Substitutions in a minibinder against a bacterial response regulatory domain-containing protein

The target is a bacterial response regulatory domain-containing protein, possibly one domain of it: MNTALPILLIEDNPMDVDLTRRAFIRHNLAYPLEVLRDGQEALDFIAGRRAGEPVPSVILLDLKLPKVSGLDVLRAIRAHPDLGTVPVVVLTSSADDGDVHQAYKLGANSYILKSVDFEKFIDVARQIELYWTVLNTPGFSKRV

The starting binder is: SPPGYKYTKKELSAIAIAMILVVIPNTGNEPDFDLKDLLKESEEAIEKDGTLEAVLEVFKKFLN

Structure prediction before any mutation:
Amino acid sequence: MNTALPILLIEDNPMDVDLTRRAFIRHNLAYPLEVLRDGQEALDFIAGRRAGEPVPSVILLDLKLPKVSGLDVLRAIRAHPDLGTVPVVVLTSSADDGDVHQAYKLGANSYILKSVDFEKFIDVARQIELYWTVLNTPGFSKRV
Amino acid sequence: SPPGYKYTKKELSAIAIAMILVVIPNTGNEPDFDLKDLLKESEEAIEKDGTLEAVLEVFKKFLN
């Protein structure tokens, strides 16, 4: 029945793709990794899926993609009958709160900064989570 | 940990996987631990506490 479901990485930066592949190999991670390198490849992948195909365990989606934007790809994922419930983690190099807000409104499950400093990443991730929580609390008034 | 959006176990697992696969290799240092162990402890924290904060504390432990 089920083997390990693939991780789908939608990322155009060849250095980031290469680093991810090396981590899979070095640590013998059991997940198959499928990579799509631009937004049009992502749309073609979504449109070409057949009913009943196994869905990825997680989609890692860079918002900054050539050809078709990552936000448009996210919209297509969420509209798809099988892919629409797959967890999507948005990747970005910037903690722009407009991008975070838009991604969450389109159904992103989380937002992760690509960073060279993990301690800074943890601090920023907590700030993004708090911001998202405050925005989605009833009766919220935005603060500067 | 502030109250707010309640992540499902599936979402937290996806976040942990994403952090392992994207964030850690991009820090510029090879880890001195096995990423499978980090993933296993993250999954245990998800099962026990079910919060993003618990997952982040596991990552902080491994990276310090």
């Amino acid at each position: 029945m089920n083997t390990a479901l693939p991780i789908l990485l939608i990322e155009d930066n060849p250095m980031d793709v290469d680093l991810t592949r090396r981590a899979f190999i070095r640590h013998n991670l059991a997940y198959p990794l499928e990579v799509l390198r631009d937004g049009q490849e992502a749309l073609d992948f979504i449109a070409g899926r057949r009913a009943g195909e196994p869905v990825p365990s997680v989609i890692l989606l860079d918002l900054k993609l050539p050809k078709v934007s990552g936000l448009d790809v996210l919209r297509a994922i969420r509209a798809h009958p099988d892919l629409g419930t797959v967890p999507v983690v948005v990747l970005t190099s910037s903690a722009d709160d407009g991008d975070v807000h838009q991604a969450y409104k389109l159904g992103a499950n989380s937002y992760i900064l690509k960073s060279v400093d993990f301690e800074k990443f943890i601090d920023v991730a907590r700030q993004i989570e708090l911001y998202w929580t405050v925005l989605n609390t009833p009766g919220f008034s935005k603060r500067v | 940990s502030p109250p707010g959006y309640k992540y499902t176990k599936k979402e937290l697992s996806a976040i942990a996987i994403a952090m392992i696969l994207v964030v850690i290799p991009n820090t510029g240092n090879e880890p001195d631990f096995d990423l499978k162990d980090l993933l296993k402890e993250s999954e245990e924290a998800i099962e026990k506490d079910g919060t993003l904060e618990a997952v982040l504390e596991v990552f902080k432990k491994f990276l310090n």

All structures and outcomes here come from computational prediction of the interface, and none has been checked by experiment.

1. What happens when the starting binder, our initial reference, takes Glu53 to Asp and Phe59 to Glu? In helix 3, Glu53 forms a salt bridge with target Arg126, and Phe59 rests against target Phe118. The mutant scores below the reference and cannot be placed reliably on the target. A shortened acid or a charge beside an aromatic ring could be responsible.

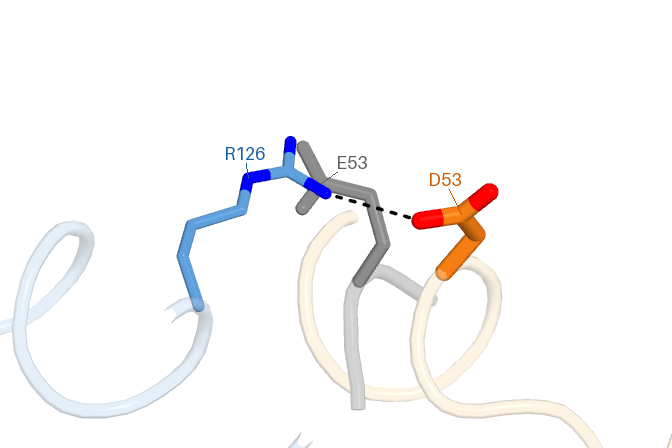
Binder Glu53 to Asp is shown near target Arg126, with the old side chain gray, the new one orange and the target blue. Each close-up shows one of several predicted models, with close polar atoms joined by dashes; only those that persist from model to model count as bonds in the text.

2. How does Val23 to Ile fare? In binder helix 1, Val23 touches target Phe118 and Phe121. The prediction is essentially level, so the reference stays. The binder shifts, and Ile23 has no lasting contact, while its neighbor Ile24 meets target Leu19, Thr20 and Ala23. These gains may offset losses at target Ile7, Leu91 and Ile122.

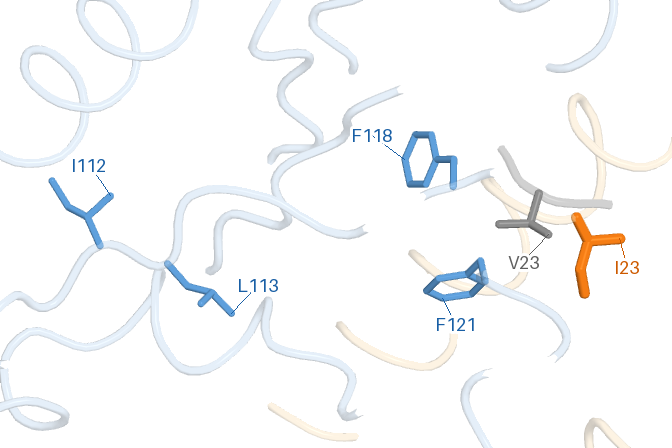
Binder Val23 to Ile is shown with target Ile112, Leu113, Phe118 and Phe121.

3. What about Ala18 to Glu with Pro31 to Ala? Ala18 in helix 1 sits against target Val89, and Pro31 in a loop grazes target His27. The pair comes out behind in the prediction, with no dependable placement. Forcing a larger, charged side chain against a hydrophobic strand is a plausible cause, though neither substitution is tested alone.

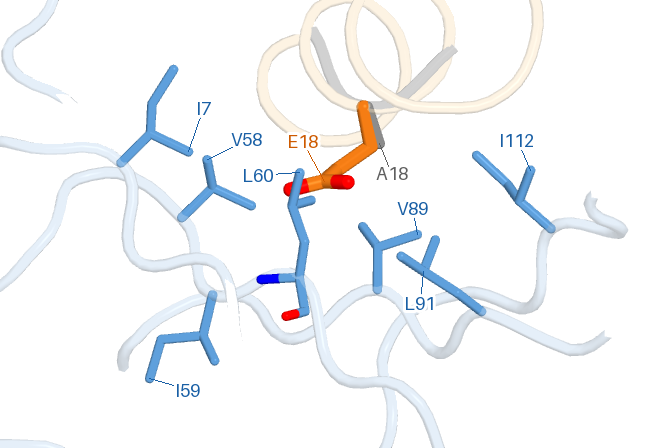
Binder Ala18 to Glu is overlaid on the reference pose, near target Val58, Val89, Leu91 and Ile112.

4. What do Ser13 to Leu and Leu21 to Tyr do in helix 1? Ser13 has no consistent partner, while Leu21 touches target Ile7, Thr20 and Phe24. This mutant scores far above the reference and replaces it, carrying both substitutions forward. Leu13 meets target Tyr31. Tyr21 lies among target Ile7, Phe24, Leu29, Tyr31 and Leu33, with hydrogen bonds involving backbone atoms to Thr20 and Tyr31. Fuller hydrophobic packing with polar anchoring probably helps, but the credit belongs to the pair.

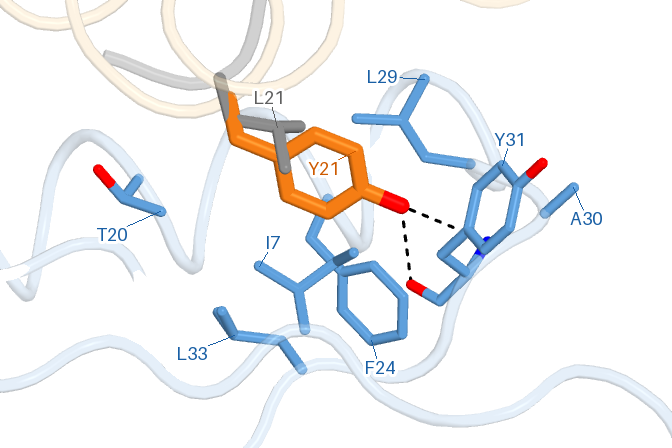
Binder Leu21 to Tyr is shown among target Ile7, Thr20, Phe24, Leu29, Tyr31 and Leu33.

5. What follows from Ile15 to Lys with Phe59 to Met? Ile15 in helix 1 contacts target Ser110 and Trp132, and Phe59 contacts target Phe118. The pair is expected to reduce affinity sharply. Lys15 hydrogen-bonds to target Ser110 and forms a salt bridge with Glu129, but Met59 only brushes target Phe118 and Ile122. The binder also shifts, suggesting that the polar gains cannot replace the original packing.

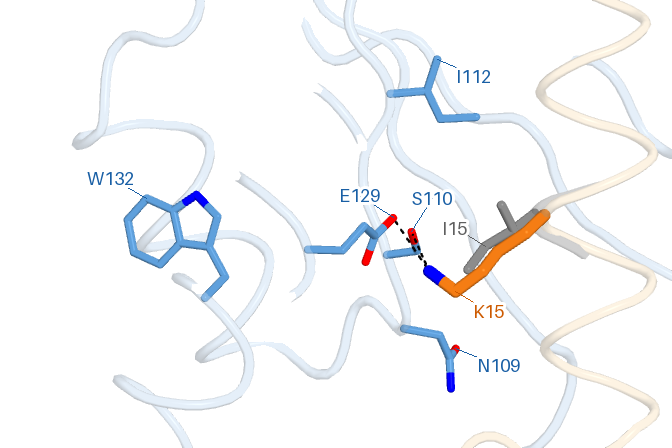
Binder Ile15 to Lys is shown with target Ser110, Glu129 and Trp132.

6. Does Lys10 to Arg matter? In helix 1, Lys10 only skims target Pro87. The mutant falls behind in the prediction. Arg10 makes fuller contact with that proline, but the binder moves, its Ile20 leaving target Leu29 and its Tyr21 trading target Ile7 for Leu9 and Glu11. The contacts alone do not explain the decline.

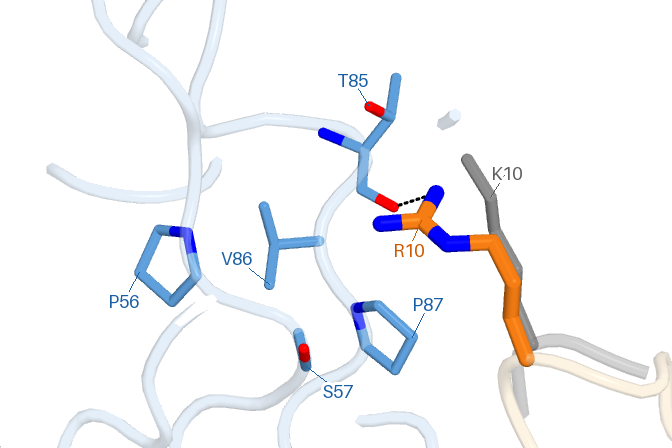
Binder Lys10 to Arg is shown near target Thr85, Val86 and Pro87.

7. How does the interface respond to Ile15 to Glu? The binder's isoleucine lies against target Ser110 and Trp132. The mutant scores far below the reference. Glu15 hydrogen-bonds to target Ser110 and touches Ile128 and Trp132. Sheltering a carboxylate from water beside these nonpolar groups probably costs more than the hydrogen bond returns.

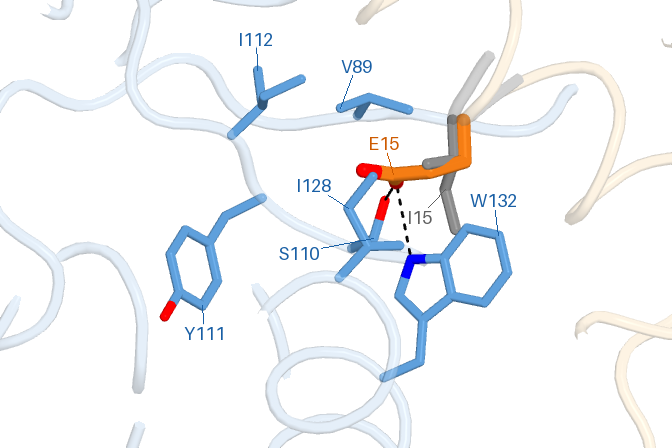
Binder Ile15 to Glu is shown with target Ser110, Ile128 and Trp132.

8. And Ile15 to Phe? This puts a ring where the binder meets target Ser110 and Trp132. Predicted affinity drops steeply. Phe15 loses both contacts and only grazes target Ile112 and Ala125. Together with the lysine and glutamate mutants, this suggests that the site needs a compact, branched shape as well as nonpolar chemistry.

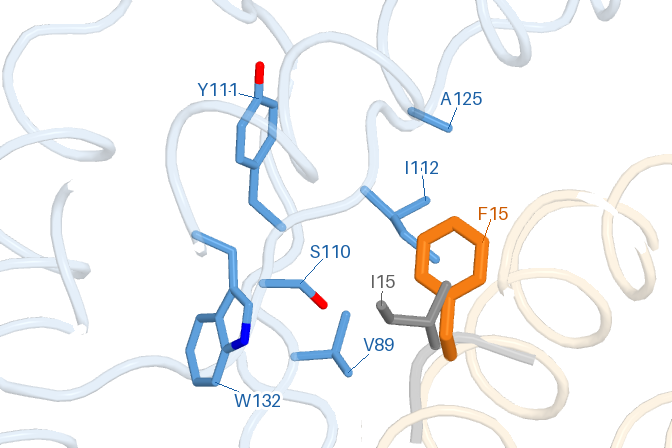
Binder Ile15 to Phe is shown with target Ser110, Ile112, Ala125 and Trp132.

9. What is the effect of Val22 to Gly? Val22 in helix 1 rests on target Leu91, a strand residue. The mutant comes out far behind in the prediction, and its position on the target is uncertain. Glycine removes the packing side chain and tends to loosen helices, either of which could contribute.

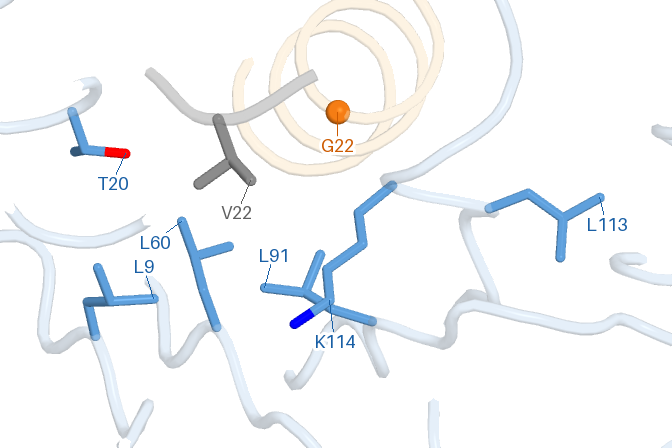
Binder Val22 to Gly is overlaid on the reference pose, near target Leu60, Leu91 and Lys114.

10. What comes of Ile20 to Val with Ile24 to Phe? In helix 1, Ile20 touches target Leu29, while Ile24 has no regular partner. The pair scores far below the reference. Val20 scarcely reaches target Leu29, Phe24 meets target Ala23 and His27, and the binder shifts. Trimming one side chain while enlarging another a turn away may unseat the helix.

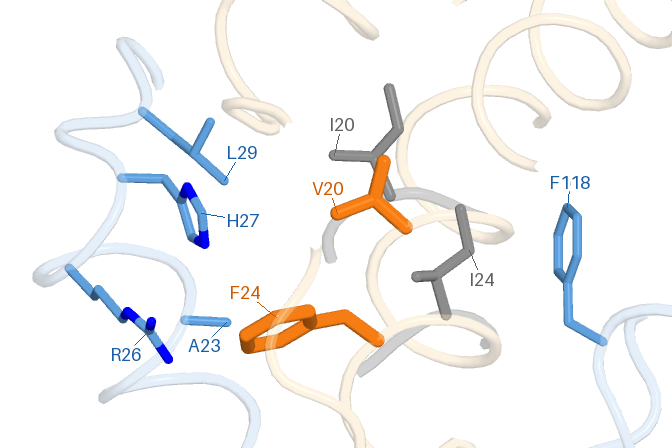
Binder Ile20 to Val and Ile24 to Phe are shown with target Ala23, His27 and Leu29.

11. How do Leu39 to Gln and Leu56 to Val compare with the reference? Leu39 in helix 2 contacts target Tyr31, and Leu56 in helix 3 contacts target Ala125. A large reduction in affinity is expected, and no trustworthy arrangement emerges. Added polarity at one site and shorter reach at the other may both weaken packing.

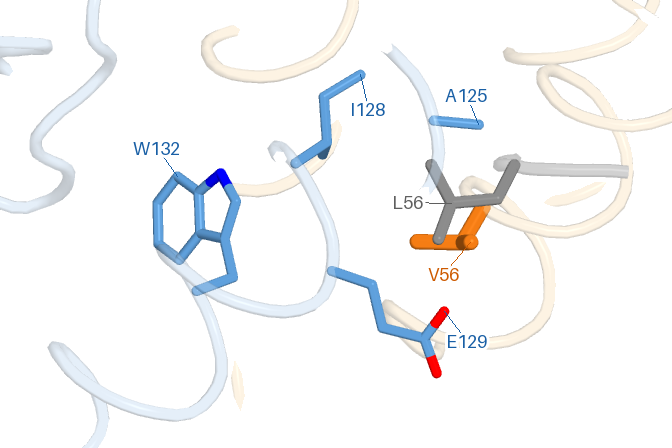
Binder Leu56 to Val is shown with target Ala125, Ile128, Glu129 and Trp132.

12. What happens with Leu35 to Pro and Glu43 to Asp in helix 2? Leu35 touches target His27 and makes a backbone hydrogen bond to it, while Glu43 hydrogen-bonds to target Tyr31. The prediction puts this mutant far behind, without a reliable pose. Proline lacks a backbone NH and aspartate is shorter than glutamate, so either bond could be at risk.

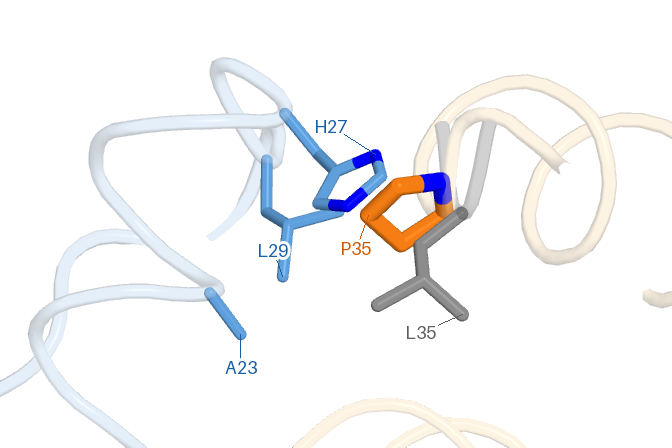
Binder Leu35 to Pro is overlaid on the reference pose, beside target Ala23, His27 and Leu29.

13. What does Leu13 to Tyr change? The binder's leucine leans on target Tyr31. The mutant scores far below the reference. Tyr13 keeps that contact and adds a hydrogen bond, but the binder shifts, separating its Ile17 from target Tyr31 and its Ile20 from target Leu29. The larger ring may fit only at its neighbors' expense.

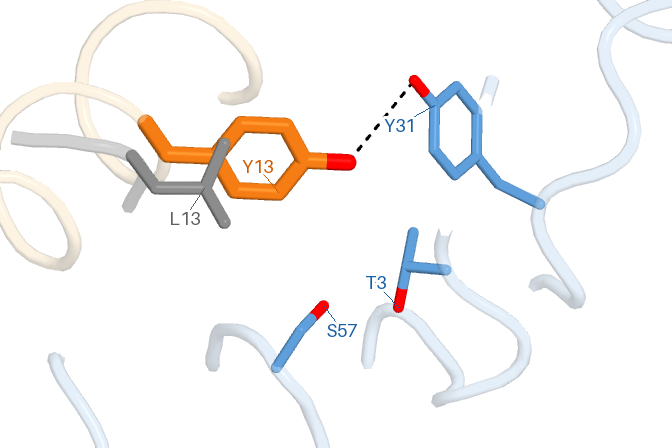
Binder Leu13 to Tyr is shown with target Thr3, Tyr31 and Ser57.

14. How about Ile24 to Met with Lys36 to Gly? Binder Ile24 has no persistent contact, and Lys36 in helix 2 lightly touches target His27, Asn28 and Leu29. Affinity is predicted to fall greatly. Met24 reaches target Thr20 and Ala23, while Gly36 remains marginal and the pose shifts. Glycine may destabilize helix 2, or methionine may displace helix 1.

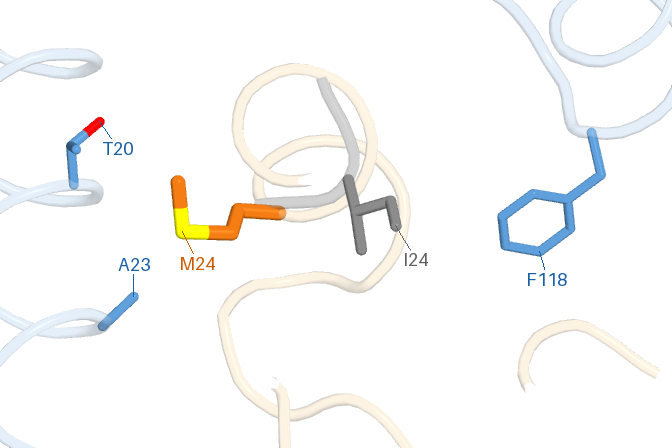
Binder Ile24 to Met is shown with target Thr20, Ala23 and Phe118.

15. Where does Val22 to Thr land? The binder's valine, which contacts target Leu91, exchanges a methyl group for a hydroxyl. The mutant comes out far behind in the prediction. Thr22 lies against target Ile112 in a shifted pose. Since glycine also does poorly, this position seems to need nonpolar bulk, with similar shape alone being insufficient.

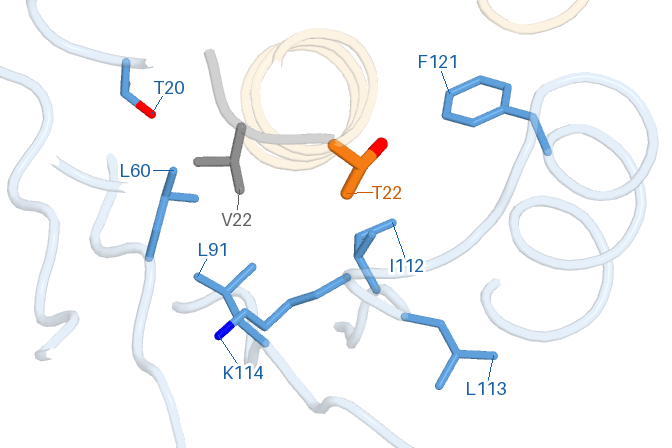
Binder Val22 to Thr is shown with target Leu91, Ile112 and Phe121.

16. What results from Asn26 to Tyr with Thr27 to Ser? Late in helix 1, Asn26 touches target Asp16, and Thr27 has no stable partner. The pair scores below the reference. The binder shifts and Tyr26 meets target Ser115, while Ser27 remains unengaged. Lost contacts with target Asp16 and Leu29 may matter, but the cause is unclear.

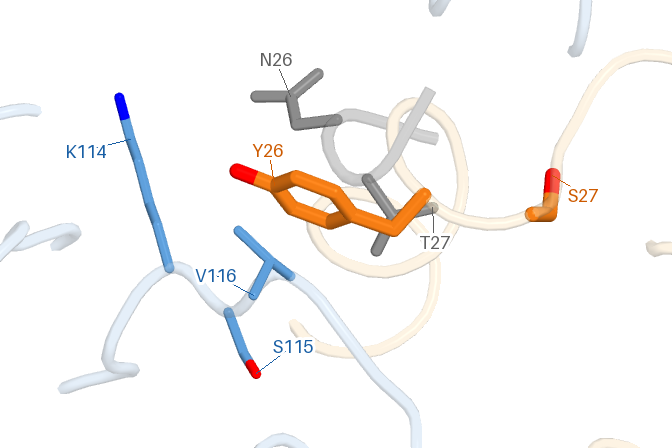
Binder Asn26 to Tyr and Thr27 to Ser are shown near target Lys114, Ser115 and Val116, with the old binder overlaid on the new pose.

17. What does Pro25 to Ile do? Pro25 in helix 1 sits against target Ala23. The mutant comes out ahead in the prediction and becomes the reference. Ile25 contacts target Asp16 and Lys114. As the binder shifts, its Tyr21 leaves target Ile7 for Leu9 and Leu60 and hydrogen-bonds to Glu11. Similar movements occur in lower-scoring mutants, so the gain more likely comes from isoleucine's own packing or from relieving the helix of a proline.

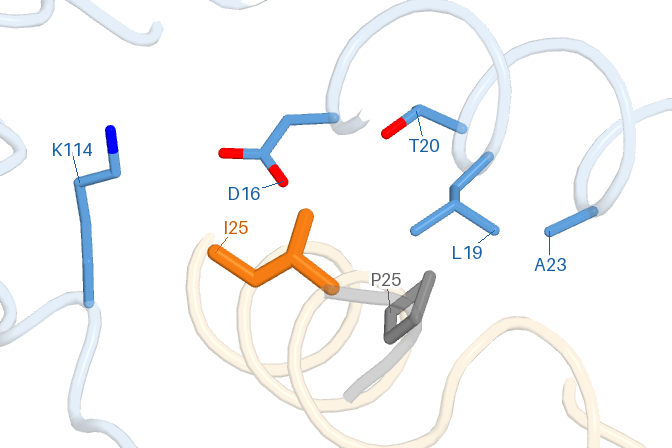
Binder Pro25 to Ile is shown with target Asp16, Ala23 and Lys114.

18. How do Ile17 to Met and Glu43 to Trp fare? Ile17 in helix 1 touches target Ile7 and Tyr31, and binder Glu43 hydrogen-bonds to that tyrosine. The pair is expected to reduce affinity. Met17 contacts target Ile7, Phe24 and Val58, while Trp43 finds no lasting partner. Both positions let go of target Tyr31, which may explain the decline.

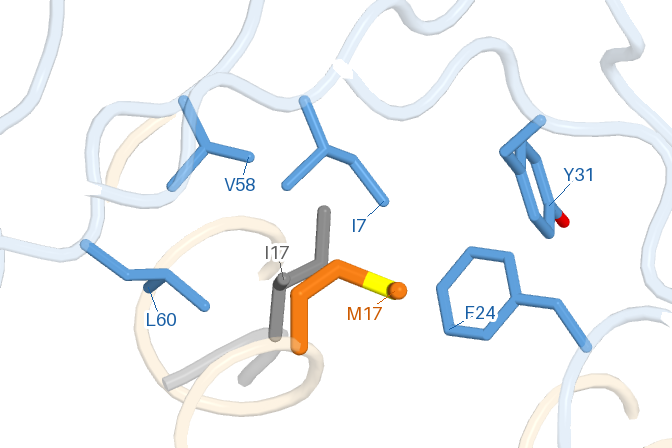
Binder Ile17 to Met is shown with target Ile7, Phe24, Tyr31 and Val58.

19. What is the effect of Leu35 to Gln? The binder's leucine holds target His27 through packing and a backbone hydrogen bond. The mutant scores below the reference. Gln35 touches target His27 and Leu29 but lacks that bond, and binder Asn26 loses its bond to target Ser115. Leucine may position this stretch of backbone, a reading that also fits the proline mutant.

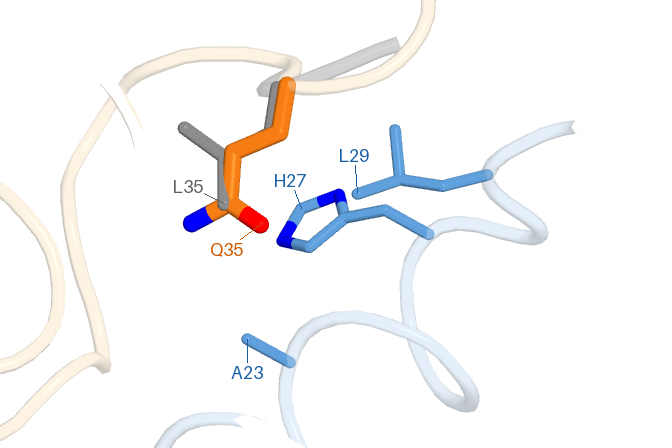
Binder Leu35 to Gln is shown with target Ala23, His27 and Leu29.

The best design overall carries Ser13 to Leu, Leu21 to Tyr and Pro25 to Ile. It scores far above the start and has a confidently predicted interface. Its sequence is: SPPGYKYTKKELLAIAIAMIYVVIINTGNEPDFDLKDLLKESEEAIEKDGTLEAVLEVFKKFLN

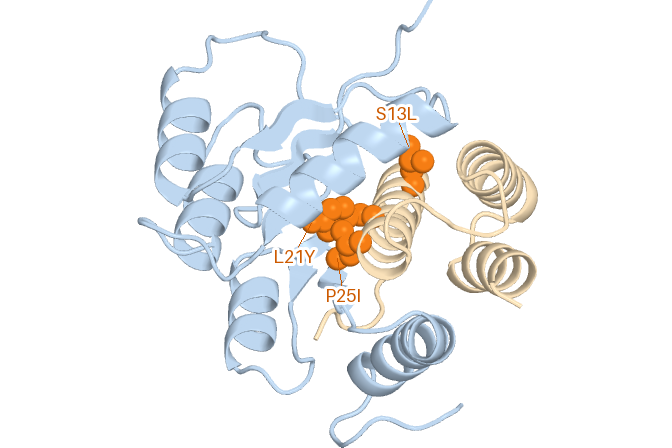
The whole final complex is shown with the target pale blue, the binder pale orange and the side chains that differ from the start as orange spheres.

Against this target, the predictions favor a largely hydrophobic face on binder helix 1. Leu13 and Tyr21 are favored as a pair: the leucine joins Ile17 against target Tyr31, while the tyrosine lies among target Leu9, Thr20, Leu60 and Leu91 and hydrogen-bonds to Glu11. Single substitutions support branched, nonpolar side chains at binder positions 15, 22 and 25. Ile15 meets target Ser110, Val22 meets target Ile112 and Phe121, and Ile25 meets target Asp16 and Lys114. In helix 2, Leu35 is preferred against target His27. Paired substitutions give more tentative support for keeping the binder's small Ala18, its Leu39 and Glu43 beside target Tyr31, and the nonpolar face of helix 3.

The predictions disfavor charge or an aromatic ring at binder position 15, glycine or threonine at 22, tyrosine at 13, arginine at 10 and glutamine at 35. They generally favor preserving well-fitted hydrophobic packing over adding a hydrogen bond or salt bridge that disturbs it.